Target: DUF1090 domain-containing protein from Snodgrassella, possibly one domain of it: MNYSRTLEGTLLALALSATFSAIAADNWQTCKEKQQQIEKQLQYARANNNQKQINRLNIQKTDIAQNCSNEDLRQKYTQKIDKLTNKINENQRKLDKAQAKGDIDKVTDLQNKLNENKAKLQQAKQNFARFEQAAKQ

Starting nanobody, numbered sequentially: QVQLVESGGGLVQPGGSLRLSCAASGFTISDYNMYWVRQAPGKGPEWLSHMSKKDGSTKYTDSVKGRFTISRDNAKNTLYLQMNSLKPDDTAVYYCVAPNFENIGDTYWGQGTQVTVSS

Predicted structure:
Amino acid sequence: MNYSRTLEGTLLALALSATFSAIAADNWQTCKEKQQQIEKQLQYARANNNQKQINRLNIQKTDIAQNCSNEDLRQKYTQKIDKLTNKINENQRKLDKAQAKGDIDKVTDLQNKLNENKAKLQQAKQNFARFEQAAKQ
Amino acid sequence: QVQLVESGGGLVQPGGSLRLSCAASGFTISDYNMYWVRQAPGKGPEWLSHMSKKDGSTKYTDSVKGRFTISRDNAKNTLYLQMNSLKPDDTAVYYCVAPNFENIGDTYWGQGTQVTVSS
């Protein structure tokens, strides 16, 4: 049970009791949101006369403009959800075997892994739903 | 350890040719949209060409189209830029760049190789 609270229900229509998870390095952004993040970082880099960072961010901005598509991101995010689903199915098969053998320590370990991965899947599905709504804009 | 190492630069006469290489280690170049970028004295960096990770397709800026050819050898994890019909205006430091718009902090740059076109 590793809940991290990152959002308190200030604005989202969804019940956001889940928090930042192990997938936190990927915020499931749309192409537009990635562009907005680059522009914010450019504003900061220009204000600080950080020419190296300006150069890096301008190439990233070009790459987003020419190569980012929300359909490609959607396919990638769907694949992440599929991988979690497959891991849960594999863990469930192993749990069924351990239960049939009466291996109590293995059952406990597999139940803990299953519960953790199910929480990751629920968070991923919430992130994907947010992405889909943002991609409509 | 991620590293991009450019080589193949040098002094060449106008109309000549050079082939630049960019050896990558610590990551697979076919996972990135790979760019050649140059920076001439007193100017900002200019992207010249890139190769898409999606399908290997190539794009060129107008100033090099028809003269430069980007390619890669996935087995050697190496990116190339064949430069033909070189002009004095092509004088610059040339960089191999692997941007990553999915993880903004993961943009890799090489150290650059100098190309000088002069008689």

All structures and binding effects here are model predictions, not experimental findings.

## Mutant 1: CDR1 and CDR3

Q: The binder's N33 hydrogen-bonds to target D63 and rests against D63 and N67, while its N100 grazes target Q60. Does N33R+N100G undermine the template, the best design so far?

A: Yes, predicted binding falls sharply, and no reliable pose emerges. Arginine may be too long for this site despite the acidic partner, or glycine may loosen CDR3.

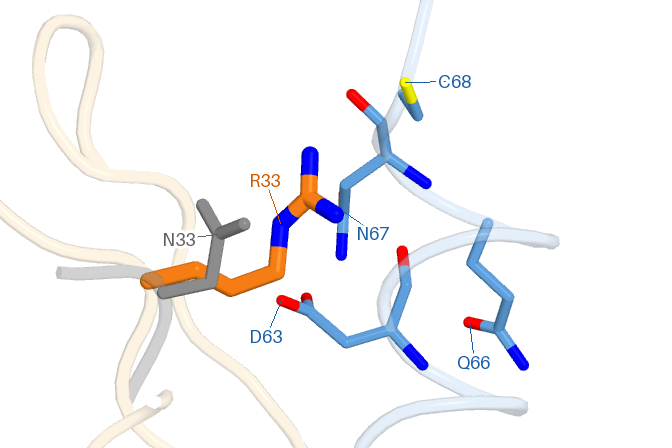
N33R overlaid on the earlier pose near target D63 and N67, with the old side chain gray, the new one orange and target residues blue. Throughout, dashed lines are the polar contacts of just the one model drawn; the text counts only contacts that most of the models share.

## Mutant 2: the CDR3 ring

Q: The binder's F101 packs against target K34, D63, I64 and C68. Does F101Y affect binding?

A: It seems to: predicted binding weakens. Y101 keeps only D63, and the binder's W47 and T107 lose their contacts with target Q66 and Q60. The added hydroxyl may fit poorly with the loop in its present form.

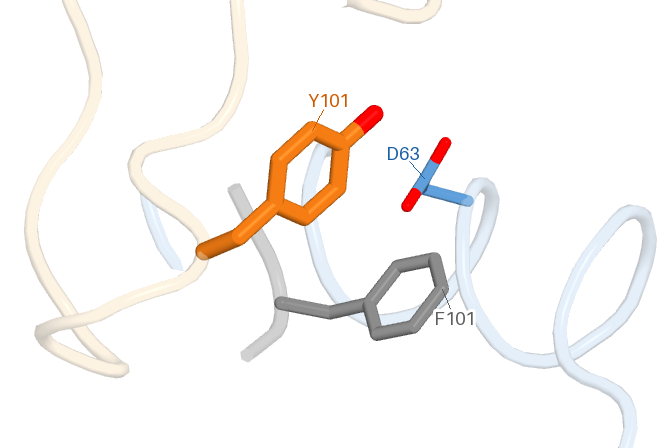
F101Y near target D63, with the old binder overlaid on the new pose.

## Mutant 3: late CDR3

Q: The binder's I104 sits against target Q37, I38 and Q60, and its T107 hydrogen-bonds to Q60. What is the consequence of I104W+T107S?

A: Greatly reduced predicted binding, with no dependable pose. Tryptophan may be too bulky for the helical surface that isoleucine covers, though the serine could contribute.

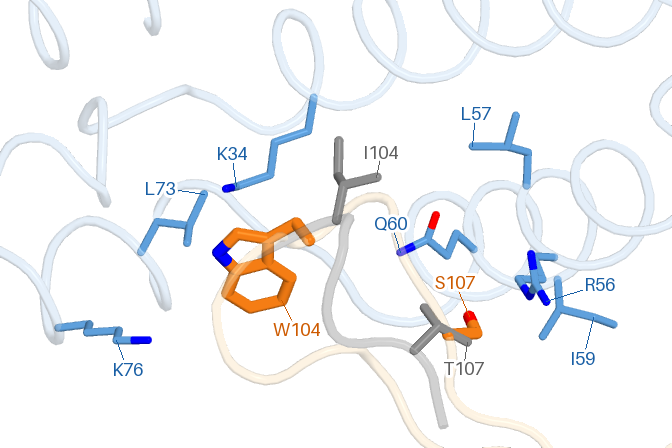
I104W+T107S overlaid on the earlier pose near target K34, R56 and Q60.

## Mutant 4: the CDR3 glutamate

Q: The binder's E102 lies against target K76 and forms a salt bridge with it. Should we expect E102L to boost binding?

A: No, expect a steep decline: the model cannot place the binder reliably. Leucine could still touch a lysine's aliphatic stem but cannot pair with its charge, which probably matters here.

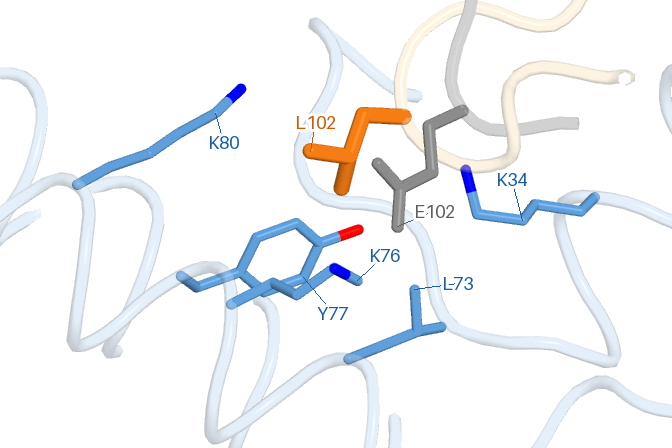
E102L near target K34, L73 and K76.

## Mutant 5: CDR2 and CDR3

Q: The binder's K54 packs and forms a salt bridge with target D72, and its N103 brushes target Q60. Does K54R+N103D undermine the template?

A: Yes, severely in the prediction, which yields no trustworthy pose. Arginine keeps the charge but changes its geometry, while aspartate adds an acid beside the binder's E102. Either could be responsible.

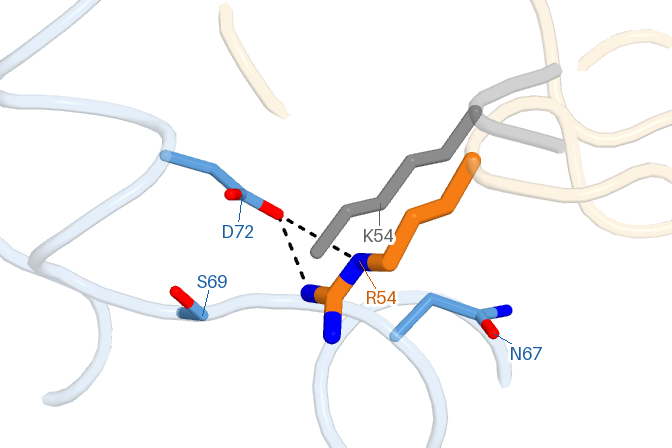
K54R near target N67, S69 and D72.

## Mutant 6: within CDR3

Q: The binder's N100 and G105 only skim target Q60. Does N100I+G105S affect binding?

A: It seems to: predicted binding weakens greatly, and the pose becomes uncertain. Such light contacts do not explain this. Asparagine and glycine both allow unusual backbone angles, so they may help shape the loop.

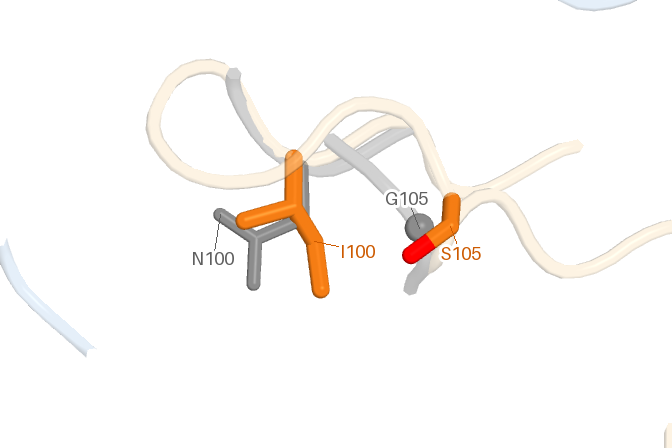
N100I+G105S overlaid on the earlier pose, with no target residue close enough to draw.

## Mutant 7: neighbours in CDR3

Q: The binder's N103 hardly reaches target Q60, whereas its I104 leans on Q37, I38 and Q60. What follows from N103A+I104Y?

A: Much poorer predicted binding, without a credible pose. This is another failure with an aromatic at 104, suggesting crowding, although neither ring is tested alone.

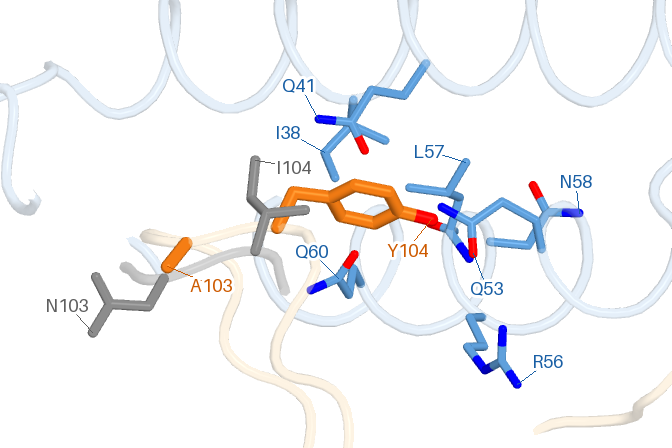
N103A+I104Y overlaid on the earlier pose near target I38, Q41 and Q60.

## Mutant 8: around target Q60

Q: The binder's N103 grazes target Q60, and its T107 hydrogen-bonds to it. Should we expect N103Y+T107S to boost binding?

A: No, expect about the same, so the template stays. The pose shifts: the binder's Y103 makes a backbone hydrogen bond with Q60, S107 meets target R56, and F101 leaves target D63. Gains and losses seem to cancel. Serine being tolerable here casts more suspicion on the tryptophan in mutant 3.

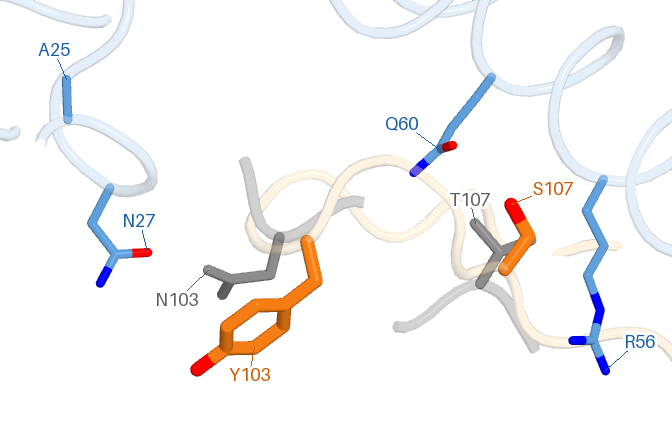
N103Y+T107S near target R56 and Q60.

## Mutant 9: position 104

Q: The binder's I104 nestles against target Q37, I38 and Q60. Does I104M undermine what the template does well?

A: No, it builds on it: predicted binding improves, and this becomes the template. M104 keeps Q37 and I38, reaches target Q41 and makes a backbone hydrogen bond with Q60. A flexible, nonpolar chain can probably follow the helix surface without a ring's bulk.

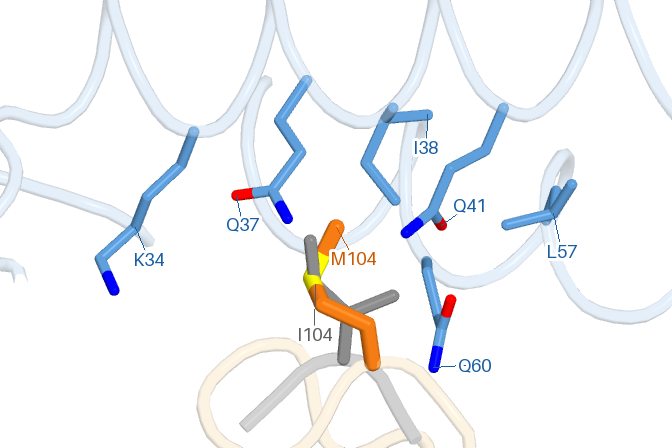
I104M near target Q37, I38, Q41 and Q60.

## Mutant 10: position 107

Q: The binder's T107 hydrogen-bonds to target Q60. Does T107R affect binding?

A: It seems to: predicted binding drops heavily, and no convincing pose remains. With the loop as it stands, a long cation may be hard to accommodate near target R56.

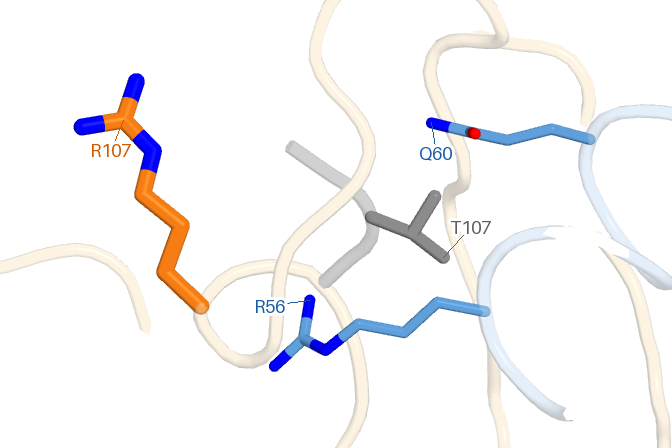
T107R overlaid on the earlier pose near target R56 and Q60.

## Mutant 11: positions 33 and 104

Q: The binder's N33 hydrogen-bonds to target D63 and touches N67. Its M104 covers target Q37, I38 and Q41, with a backbone bond to Q60. What does N33R+M104I do?

A: It greatly reduces predicted binding and leaves the pose unresolved. Restoring isoleucine makes this simply the starting design plus N33R, so arginine is implicated. The site probably needs a compact partner for D63.

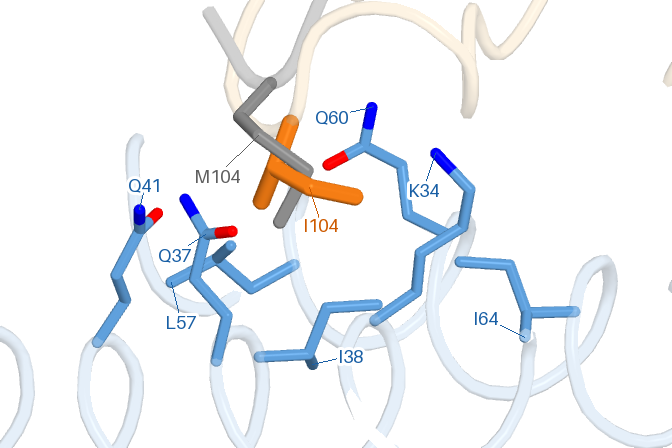
M104I near target Q37, I38, Q41 and Q60.

## Mutant 12: an amide at 104

Q: The binder's M104 lies along target Q37, I38 and Q41, its backbone bonded to Q60. Should we expect M104Q to boost binding?

A: No, a decline is predicted. Q104 hydrogen-bonds to Q41 and the binder's T107 picks up target R56, but the packing at 104 and its backbone bond disappear. Glutamine is about as long as methionine, so nonpolar character seems to matter more than reach.

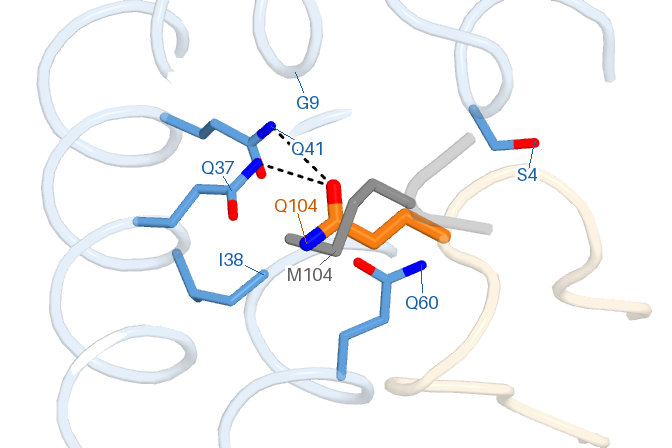
M104Q near target Q37, I38 and Q41, with the old binder overlaid on the new pose.

## Mutant 13: within CDR2

Q: The binder's S52 brushes target N67, and its K59 hydrogen-bonds to target Q66. Does S52Y+K59A undermine the template?

A: Yes, predicted binding is far weaker, with no secure pose. Tyrosine may crowd N67, and alanine cannot make lysine's hydrogen bond. Their effects cannot be separated.

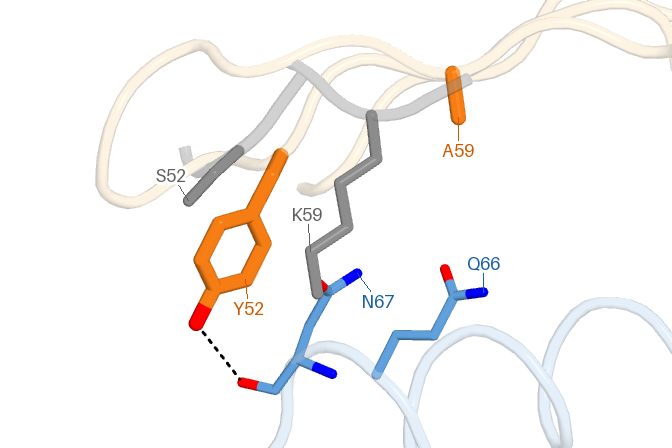
S52Y+K59A near target Q66 and N67.

## Mutant 14: both ends of CDR3

Q: The binder's P99 rests on target I59 and D63, and its T107 hydrogen-bonds to target Q60. Does P99L+T107R affect binding?

A: It seems to: predicted binding improves, and both mutations enter the template. L99 adds Q60 to proline's contacts, while R107 only grazes target Q41, Q53 and Q60. The binder's V37 gains I59. Its F101 trades packing on target K34, D63 and I64 for N67 and a backbone bond to K34.

T107R alone fares badly on the same template, so leucine makes the difference, perhaps by freeing the loop from proline's constraint. Whether arginine itself helps is unknown.

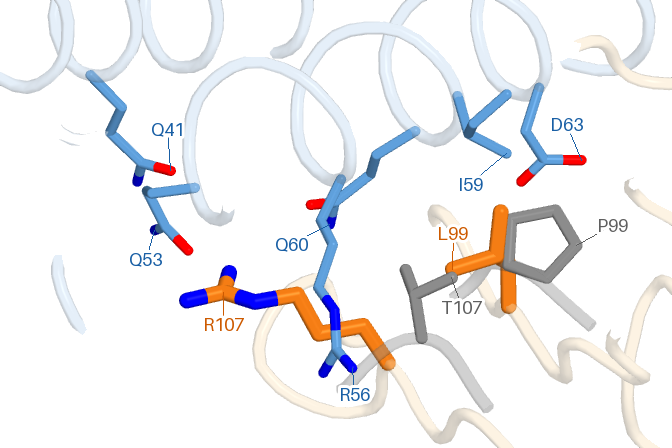
P99L+T107R near target Q41, I59, Q60 and D63.

## Mutant 15: early CDR3

Q: The binder's N100 skims target D63. Its F101 packs against target N67 and C68, with a backbone bond to K34. What is the consequence of N100Y+F101L?

A: Sharply reduced predicted binding, and no reliable pose. Leucine may fill the ring's place poorly, or the loop may need N100: every mutant replacing it fares badly, though always alongside another mutation.

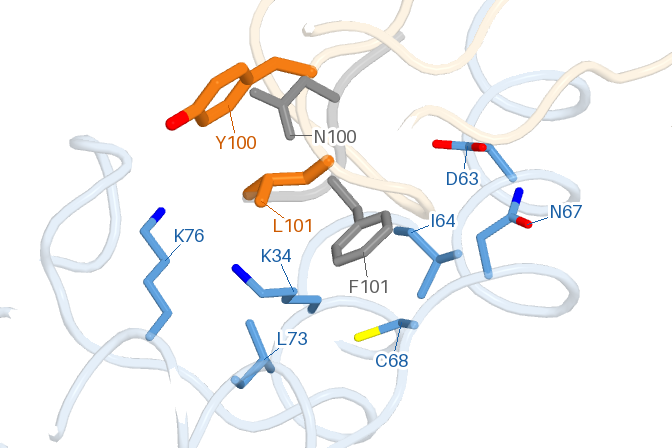
N100Y+F101L overlaid on the earlier pose near target K34, D63, N67 and C68.

## Mutant 16: positions 101 and 104

Q: The binder's F101 touches target N67 and C68, and its M104 now touches K34, Q37 and I38. Their backbones bond to target K34 and Q60, respectively. Should we expect F101Y+M104I to boost binding?

A: Yes, a boost is predicted, and this becomes the template. Both positions keep their contacts, Y101 extends to target L73, and the binder's E102 gains a backbone bond to K34. The binder's N33 loses its packing, and its W47 leaves target T62.

Neither mutation is isolated here. Still, this differs from mutant 2 only by P99L+T107R, suggesting that the altered loop gives tyrosine a better seat.

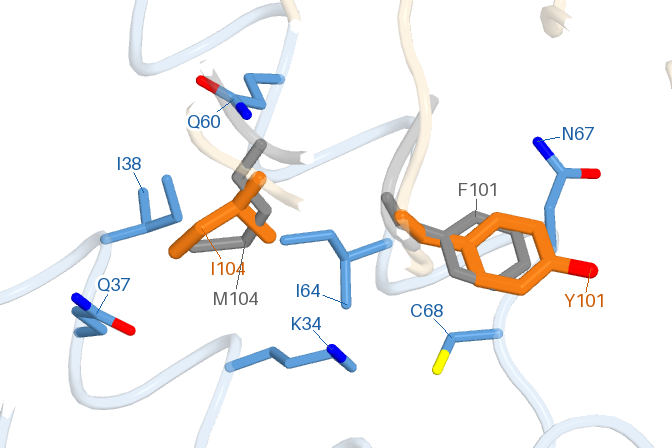
F101Y+M104I near target K34, Q37, I38, N67 and C68.

## Mutant 17: position 33

Q: The binder's N33 retains its hydrogen bond to target D63. Does N33E undermine the template?

A: Yes, predicted binding falls steeply, with no dependable pose. Glutamate would face another acid and cannot donate the amide's hydrogen bond. Arginine also fares badly, so a small, neutral donor probably suits this site.

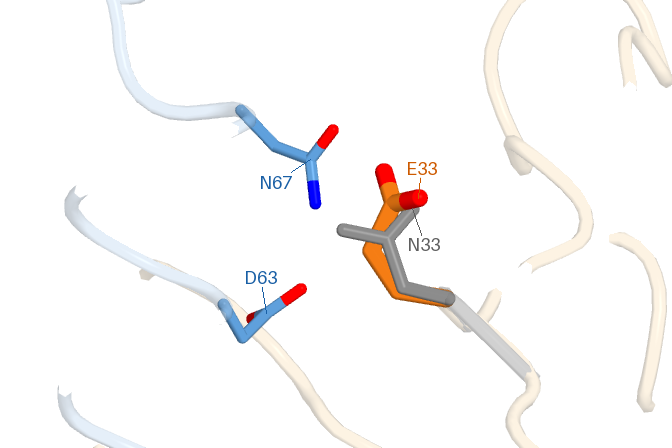
N33E overlaid on the earlier pose near target D63 and N67.

## Mutant 18: charges in CDR3

Q: The binder's E102 rests against target K76, with a backbone bond to K34, and its R107 now hydrogen-bonds to target Q41 and Q60. Does E102T+R107W affect binding?

A: It seems to: predicted binding weakens greatly, and the pose is uncertain. Threonine removes the acid near those lysines, recalling E102L, while tryptophan may be too rigid to reach both glutamines. Either could account for it.

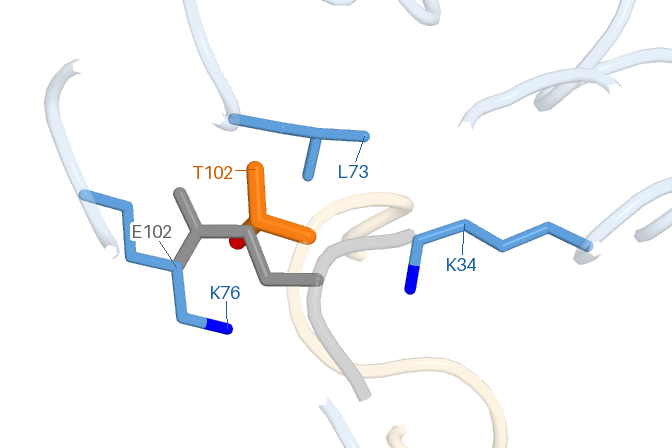
E102T near target K34, L73 and K76.

## The overall best

Mutant 16 is the best design. It differs from the start by P99L+F101Y+T107R and is predicted to bind far better, with a confidently modelled interface.

Final sequence: QVQLVESGGGLVQPGGSLRLSCAASGFTISDYNMYWVRQAPGKGPEWLSHMSKKDGSTKYTDSVKGRFTISRDNAKNTLYLQMNSLKPDDTAVYYCVALNYENIGDRYWGQGTQVTVSS

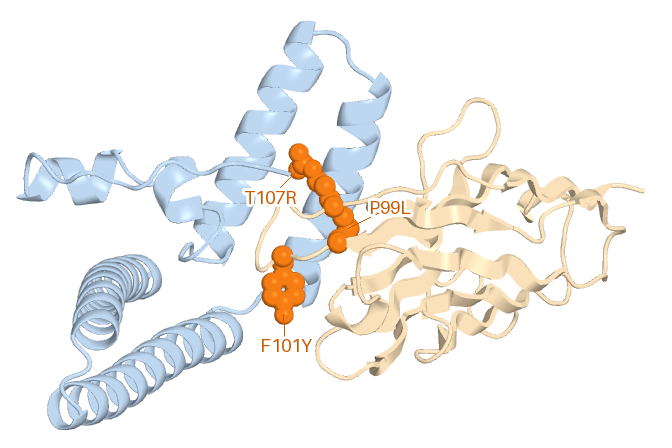
The final complex, with the target pale blue, the binder pale orange and side chains that differ from the start as orange spheres.

## What the target wants

The predictions favor nonpolar packing along the target's helices. Binder L99 covers target I59, Q60 and D63, and framework V37, P45 and W109 also meet I59. Binder 104 suits isoleucine or methionine against target Q37 and I38. Binder 101 suits an aromatic beside target N67 and C68, with tyrosine favored only alongside L99 and R107. Arginine at 107 bonds to target Q41 and Q60 but succeeds only in designs carrying L99.

Around this packing, the predictions favor keeping the binder's polar partners: N33 and Y35 for target D63, Y35 also for N67, K54 for D72, and E102 near K76. Backbone bonds from CDR3 to target K34 and Q60 complete the interface.

They disfavor long, charged side chains at binder 33, loss of the acid at 102, and glutamine at 104. On evidence from paired mutations only, they also argue against rings at 104 and against replacing N100, whose slight contact may hide a role in shaping the loop.